# A minibinder against Micrococcus thioredoxin

Our target is the thiol reductase thioredoxin from Micrococcus.

Target sequence: MTVVALTDQSFVSVVATTELVVVDFWASWCSPCRAFGAIYERSSVEQSHVLHARVDITSELQAAHVARVAAVPALLGYRDGARVFSHTGTLSEPALARIVQALNESRRSGAGVEAVSDATEMEVDPLEQEHTHPVIPPRW

Starting binder: MEELIRKLERLKEKNSGDLEAAVFYEFVIEVMRDQGGMMNEEQQEEFYRVIEMKGEELLRRRA

Co-folded model of the target and the binder:
């Protein structure tokens, strides 16, 4: 599965209805974003069971605002519509692979709160992610 | 760039009675301030036009 471009109109619904999503926030004028793009594309092929999406913050301002992303590059991870991960800046290919793997392992397997390994690096509250910044079913 | 930011601040103040609009403009001002240096003048002007369009769209949906 290739990387899916999200828009102001699709961001919330796709994130809310998809079990596992990572979202790359980028802009065409951002050189580090372009360098990260190749790493992200490889990840989308290698771990296609996690939806890899991207949002161009230059045009999709409501999506960026809803996600509270004002600086690029940024990577956000969602599980069942709840944000469980956020990172500003690029990631190495091994770091990205660990994050995506951790998301995959955190779904409703017997170890449902196993976000501990890579999630501690992300400073996500493992106890109540849906209470801090759930993926918004926003009322915009 | 300073002029574009001032225009955005005026838009934010003009819509201060609409919390969602005010928050939107505050967000895009932050983007312009933090990331605008990566953009040349033409890109900044284009970004401003997109902001205007999205702000009007936001206000229209609520009217």
């Amino acid at each position: 599965m290739t990387v899916v471009a999200l828009t102001d109109q699709s961001f919330v619904s796709v994130v809310a209805t998809t079990e596992l999503v990572v979202v790359d926030f980028w802009a065409s004028w951002c050189s580090p974003c372009r360098a990260f793009g190749a790493i992200y594309e490889r990840s989308s092929v290698e771990q296609s069971h996690v939806l890899h999406a991207r949002v161009d913050i230059t045009s999709e301002l409501q999506a960026a605002h809803v996600a509270r992303v004002a600086a690029v590059p940024a990577l956000l991870g969602y599980r069942d519509g709840a944000r469980v991960f956020s990172h500003t800046g690029t990631l190495s290919e091994p770091a990205l692979a660990r994050i995506v793997q951790a998301l995959n392992e955190s779904r409703r397997s017997g170890a449902g709160v196993e976000a501990v390994s890579d999630a501690t690096e992300m400073e996500v509250d493992p106890l109540e992610q849906e209470h801090t910044h759930p993926v918004i079913p926003p009322r915009w | 760039m300073e002029e574009l930011i001032r225009k955005l601040e005026r838009l934010k103040e003009k819509n201060s009675g609409d919390l969602e609009a005010a928050v939107f403009y505050e967000f895009v001002i932050e983007v312009m301030r933090d990331q605008g240096g990566m953009m040349n003048e033409e890109q900044q002007e284009e970004f401003y036009r997109v902001i205007e369009m999205k702000g009007e769209e936001l206000l229209r949906r609520r009217a």

Every structure and every verdict on binding here comes from computation rather than experiment.

## The rim of the interface

We begin with L58W. Leu58, on the binder's third helix, only grazes the target's Gln62. The result is a predicted loss, so the starting design remains our incumbent, the best design so far. The variant has no reliable placement on the target, which leaves us no contacts to explain why.

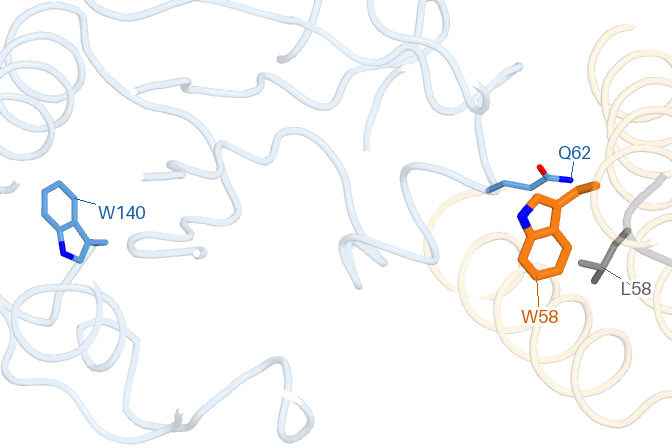
L58W beside target Gln62 and Trp140, with the old side chain in gray, the new one in orange and target residues in blue. In every panel, a dashed line is a polar contact in that particular model; the description keeps to bonds found in a majority of the models.

Now take D34K, on the second helix, where Asp34 has no lasting contact with the target. This mutation is predicted to improve binding, and we carry it forward. Lys34 just brushes the target's Ala70 and Ala71, while binder Gln43 picks up target Trp29 and binder Ile51 leaves target Leu61. The longer reach or reversed charge may help, but such light contacts cannot settle it.

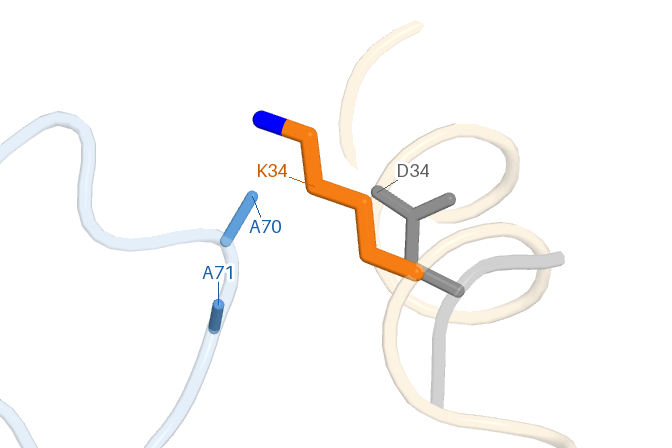
D34K next to Ala70 and Ala71 of the target.

## Around the target's Leu61, His65 and Arg68

Round three is F24S+R61K. On the binder's second helix, Phe24 rests against target Leu61; on its third, Arg61 has no steady partner. The variant is expected to be a much weaker binder, and we set it aside. Neither new residue holds a target contact. Removing the ring from a hydrophobic neighbor is the likelier cause, though both mutations arrive together.

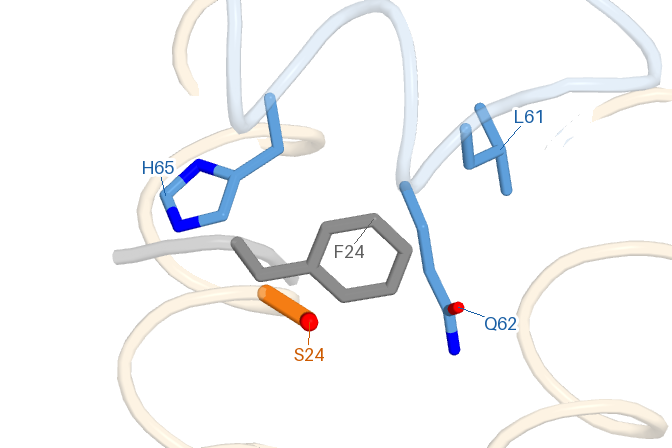
F24S with the target's Leu61, Gln62 and His65.

Next comes V23D+R61Q. Val23, on the second helix, lightly touches target His65, and binder Arg61 again touches nothing consistently. We get a large predicted gain, and both mutations enter the incumbent. Asp23 forms a hydrogen bond to the target's His65 and a salt bridge with its Arg68. Binder Phe24 and Phe27 add packing on those two residues respectively, and binder Ile51 returns to target Leu61. Gln61 stays out of contact, so the carboxylate meeting a positive charge is the natural explanation, although this pair does not isolate it.

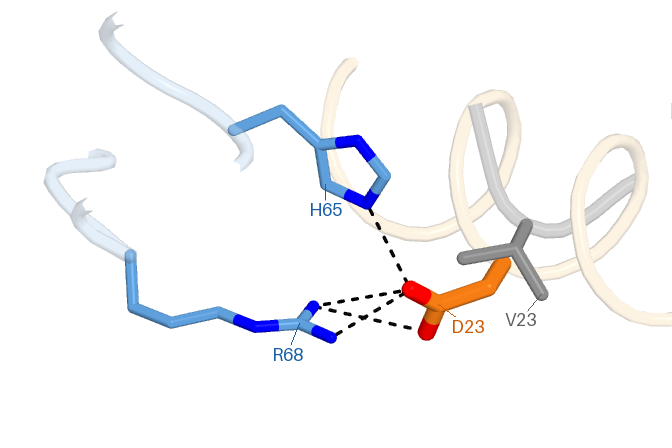
V23D facing target His65 and Arg68.

What about F27S+V31F? Both sit on the second helix: Phe27 spreads across the target's Ala64, His65, Arg68, Val69 and Ala70, and Val31 shares that last alanine. The pair is predicted to destabilize the complex severely, and the incumbent stays. No dependable binding arrangement emerges. Serine may leave a gap, the added ring may crowd the target's loop, or both.

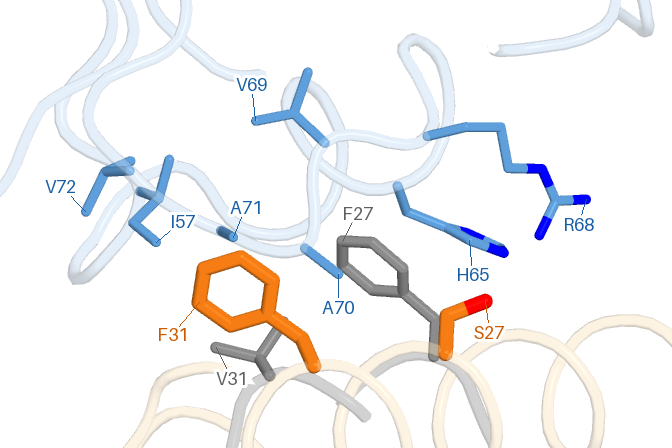
F27S+V31F laid onto the earlier design's pose, near target Ile57, His65 and Arg68 through Val72.

In round six we have F24N+V31M. Binder Phe24 now lies against target Leu61 and His65, and binder Val31 against target Ala70. The predicted loss is large, so neither mutation is kept. Yet new contacts appear: Asn24 hydrogen-bonds to the target's His65 and meets its Trp140, while Met31 reaches its Ile57, Leu61 and Ala70. Binder positions 24 and 51 both lose target Leu61, however, and the additions may not repay that hydrophobic packing.

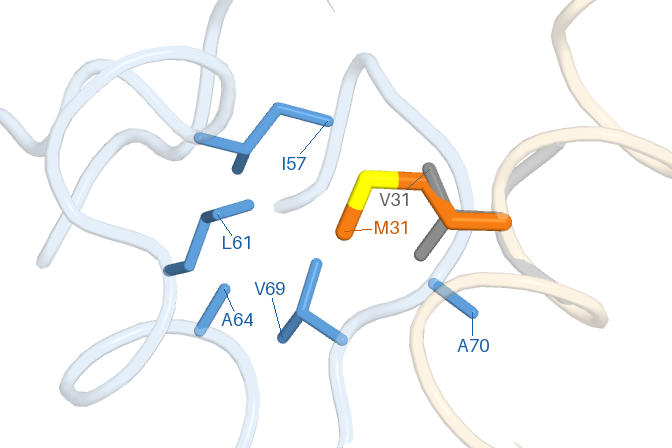
V31M among target Ile57, Leu61, Ala64, Val69 and Ala70.

## The binder's tail and central face

R62N takes us near the end of the binder's third helix, where Arg62 makes no sustained contact with the target. The variant is expected to be a stronger binder and becomes the incumbent. Asn62 makes no such contact either, so the interface offers no explanation for this one.

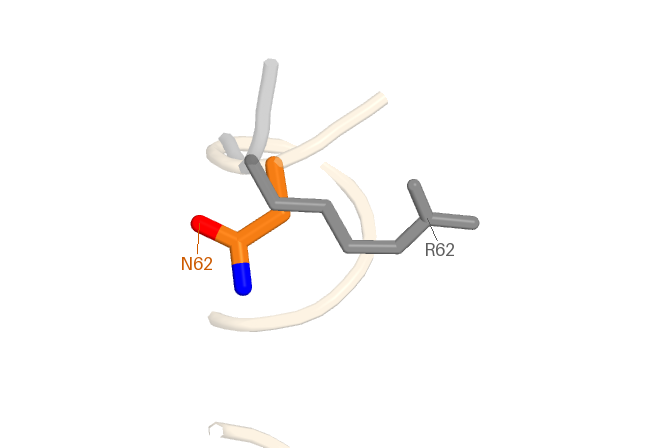
R62N, with no target residue near enough to be drawn.

Back on the second helix, F27M replaces the ring that spans the target's Ala64, His65 and Arg68 through Ala70. It is predicted to impair binding sharply, and Phe27 stays. The variant cannot be placed with confidence. Methionine is hydrophobic too, so we can infer that this site wants something more, probably the breadth and rigidity of a ring.

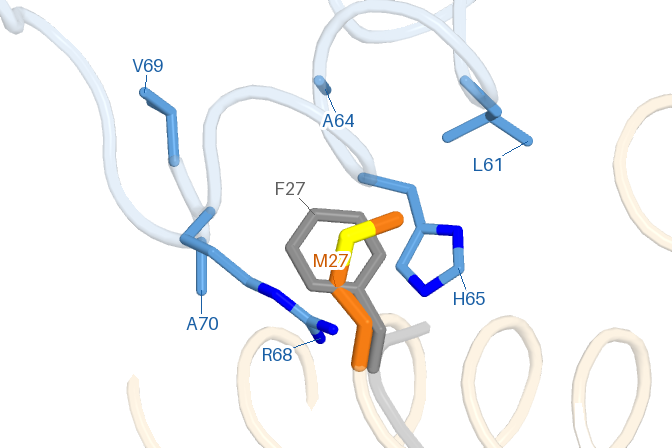
F27M overlaid on the earlier design's pose, with target Leu61, Ala64, His65, Arg68, Val69 and Ala70.

Round nine combines F24R+K34D. Binder Phe24 covers target Leu61 and His65, while binder Lys34 skims target Ala70 and Ala71. Here we see a large predicted loss and keep the incumbent. There is no trustworthy pose to inspect. K34D undoes an earlier predicted gain, and arginine would bring charge against a leucine, so both could contribute.

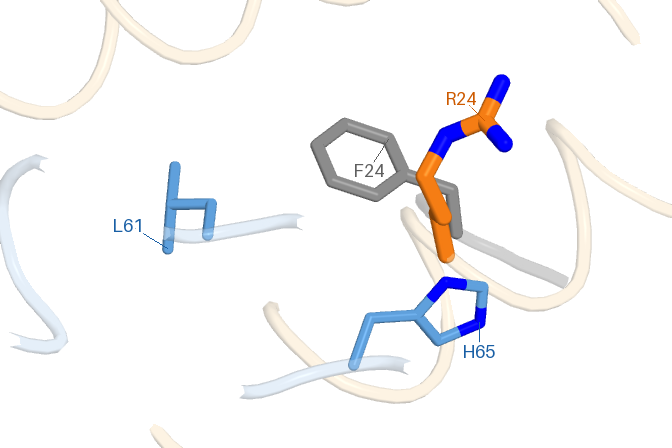
F24R superimposed on the earlier design's pose, beside target Leu61 and His65.

## The third helix and the target's Thr58 to Leu61

Consider E20A+I51E. Glu20, on the binder's second helix, makes glancing contact with target His65; Ile51, on the third, leans on target Leu61. Together the mutations are predicted to destabilize the complex greatly, and we drop them. The binding arrangement becomes uncertain. A carboxylate beside that leucine is a plausible cost, but we cannot separate it from the removal of Glu20.

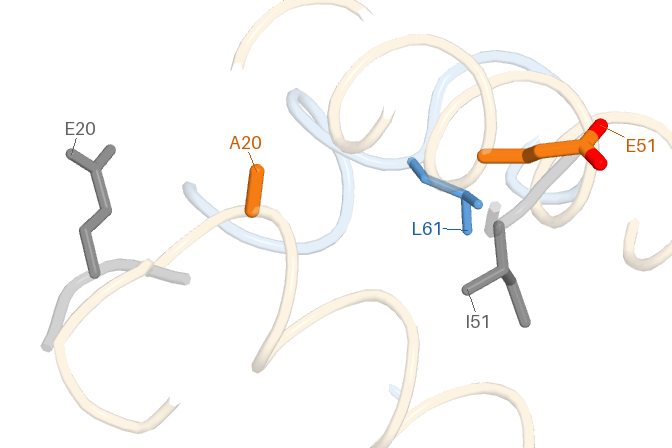
E20A+I51E laid onto the earlier design's pose, with target Leu61.

Then we have V28S+V50L. From the second helix, Val28 presses on target Leu61; from the third, Val50 only just reaches target Thr58, Ser59 and Leu61. This pair is predicted to stabilize the complex, giving us a new incumbent. Leu50 packs against all three residues, while Ser28 keeps only a light touch on Leu61. Binder Gln43 regains target Trp29, though binder Phe47 and Lys54 lose target Thr58 and Leu61 respectively. The longer leucine plausibly fills space that valine leaves open, but the credit belongs to the pair.

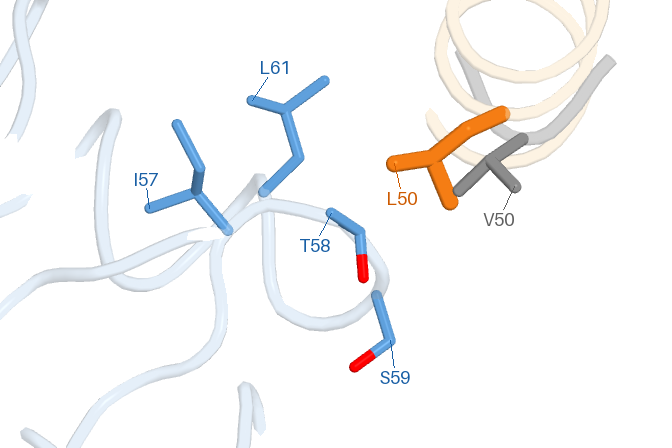
V50L alongside target Ile57, Thr58, Ser59 and Leu61.

## Along the second helix, from the target's His65 to its Trp29

Round twelve is F24L+Q35L. Binder Phe24 sits on target Leu61 and His65. Farther along the helix, Gln35 lies against the target's Trp29 and Ala71 and hydrogen-bonds to its Val72 backbone. We expect a weaker binder, so the incumbent holds. Both leucines keep the same neighbors, but the hydrogen bond goes, and binder Leu50 loses target Thr58. Leucine may be only a partial substitute for the ring at 24, though the mutation at 35 could also matter.

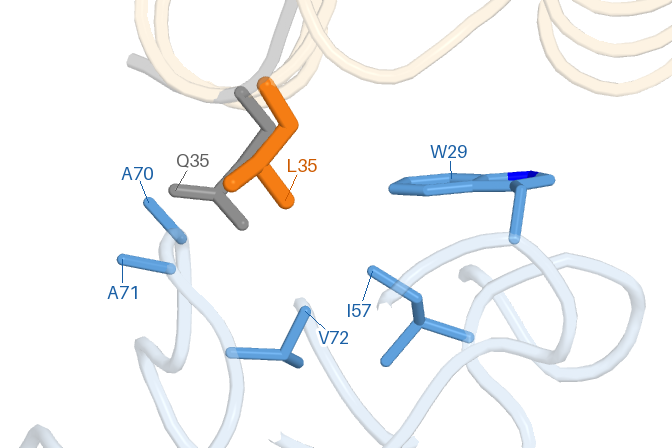
Q35L amid target Trp29, Ile57, Ala70, Ala71 and Val72.

F27V+Q35Y changes that same glutamine, with its hold on target Trp29, Ala71 and Val72, along with the ring lying over target Ala64, His65 and the following loop. The combination is predicted to impair binding severely and goes no further. It yields no convincing pose. Valine is probably too small to replace the ring, and tyrosine's own effect remains unknown.

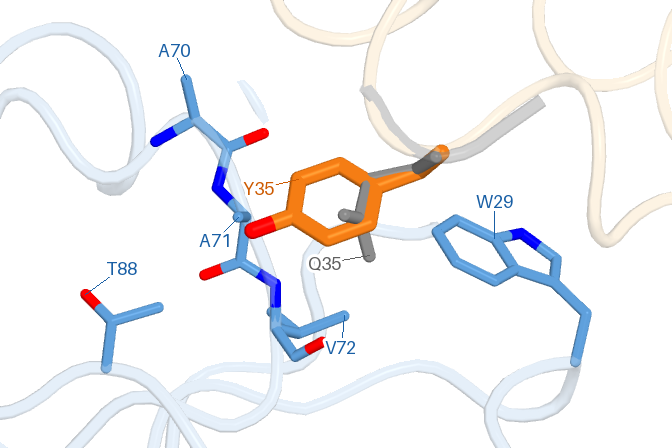
Q35Y overlaid on the earlier design's pose, with target Trp29, Ala70, Ala71, Val72 and Thr88.

Now try F27H alone, again replacing the phenylalanine on target Ala64, His65, Arg68, Val69 and Ala70. It brings a predicted loss, milder than those of the other variants at this position, and Phe27 remains. His27 keeps the first three partners and hydrogen-bonds to the Val69 backbone, but gives up Ala70. Binder Leu50 also slips off target Ser59 and Leu61. A flat ring seems to preserve the docking, while a smaller, more polar one covers the patch less well.

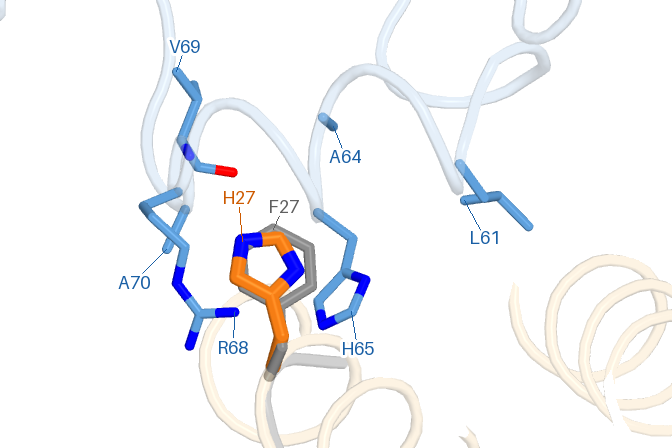
F27H surrounded by target Leu61, Ala64, His65, Arg68, Val69 and Ala70.

F24Y adds a hydroxyl to the binder ring that contacts target Leu61 and His65. The variant is expected to be a far weaker binder, and we retain phenylalanine. Tyr24 keeps both neighbors, but binder Leu50 loses target Ser59 and Leu61, and binder Gln43 loses target Trp29. Perhaps accommodating the hydroxyl shifts the binder; the local contacts alone do not explain so large an effect.

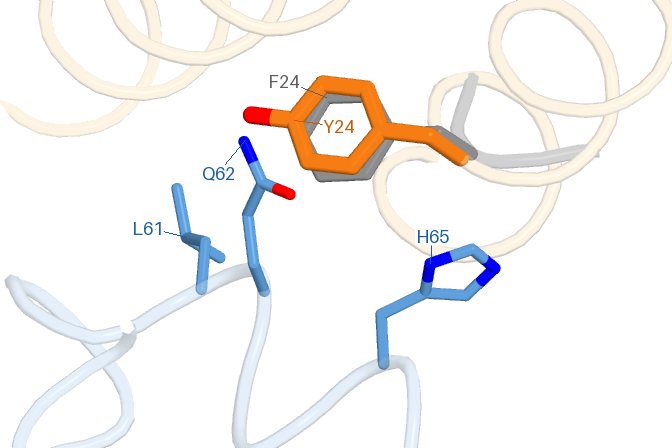
F24Y near target Leu61, Gln62 and His65.

## The target's loops at Trp29 and Val72

G37M+M38H falls at the end of the second helix. Gly37 has no regular target partner, while Met38 nestles against target Trp29 and Cys30. The pair is predicted to destabilize the complex and is not adopted. Met37 finds no partner, His38 keeps only Trp29, and binder Gln35 loses its hydrogen bond to target Val72. Histidine may fit here less well than flexible methionine, or replacing glycine may disturb the helix end.

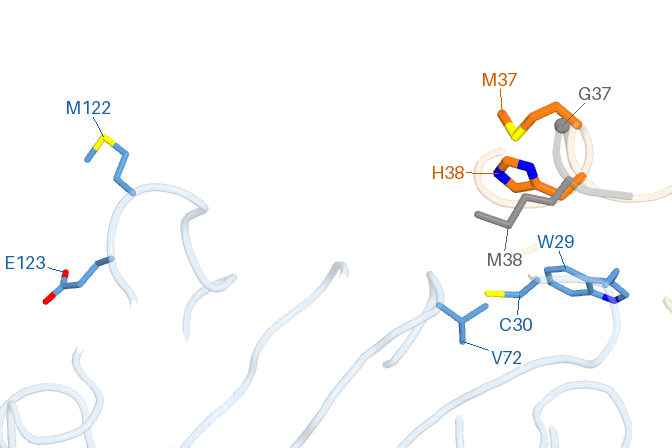
G37M+M38H with target Trp29, Cys30, Val72, Met122 and Glu123.

With Q35M, we change only the glutamine that touches target Trp29 and Ala71 and bonds to the Val72 backbone. Predicted binding is essentially unchanged, so the incumbent keeps Gln35. Met35 packs against all three residues, and binder Met38 adds target Pro32. The extra packing apparently offsets the missing hydrogen bond.

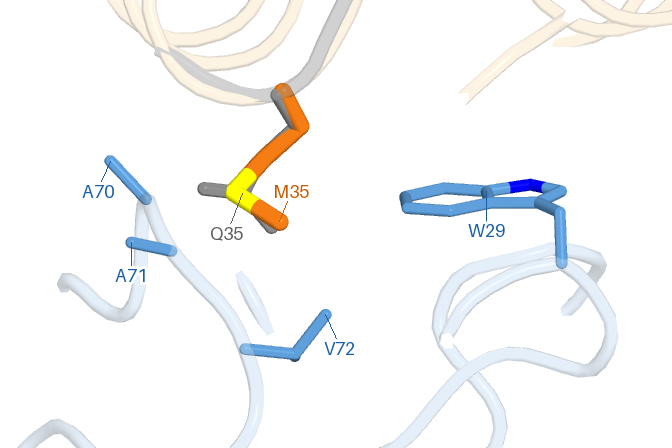
Q35M beside target Trp29, Ala70, Ala71 and Val72.

## The whole interface

The best design in this series is the incumbent from round eleven, carrying V23D+V28S+D34K+V50L+R61Q+R62N. It is expected to be a much stronger binder than the start, and its interface is modelled with confidence.

Final sequence: MEELIRKLERLKEKNSGDLEAADFYEFSIEVMRKQGGMMNEEQQEEFYRLIEMKGEELLRQNA

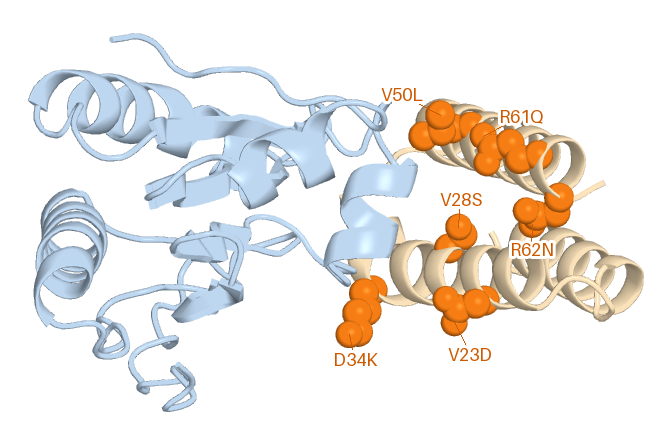
The final complex, with the target in pale blue, the binder in pale orange and side chains that differ from the start as orange spheres.

So what does this target want? Above all, the predictions favor phenylalanine at binder positions 24 and 27, one on the target's Leu61 and His65, the other spanning its helix and the loop through Ala70. Beside them they favor aspartate at 23, paired with target His65 and Arg68, and hydrophobic Leu50 and Ile51, which join binder Phe47 around target Leu61. The evidence for 23, 50 and 51 comes from paired mutations.

Toward the target's Trp29, the predictions support keeping binder Gly37 and Met38, and accept either glutamine or methionine at 35. They also prefer lysine to aspartate at 34 and asparagine to arginine at 62, for reasons the contacts leave open.

What they discourage is replacing either phenylalanine, even with a close relative such as tyrosine, or putting charge against target Leu61 from positions 24 or 51. In these models, a new hydrogen bond does not make up for losing one of those phenyl rings.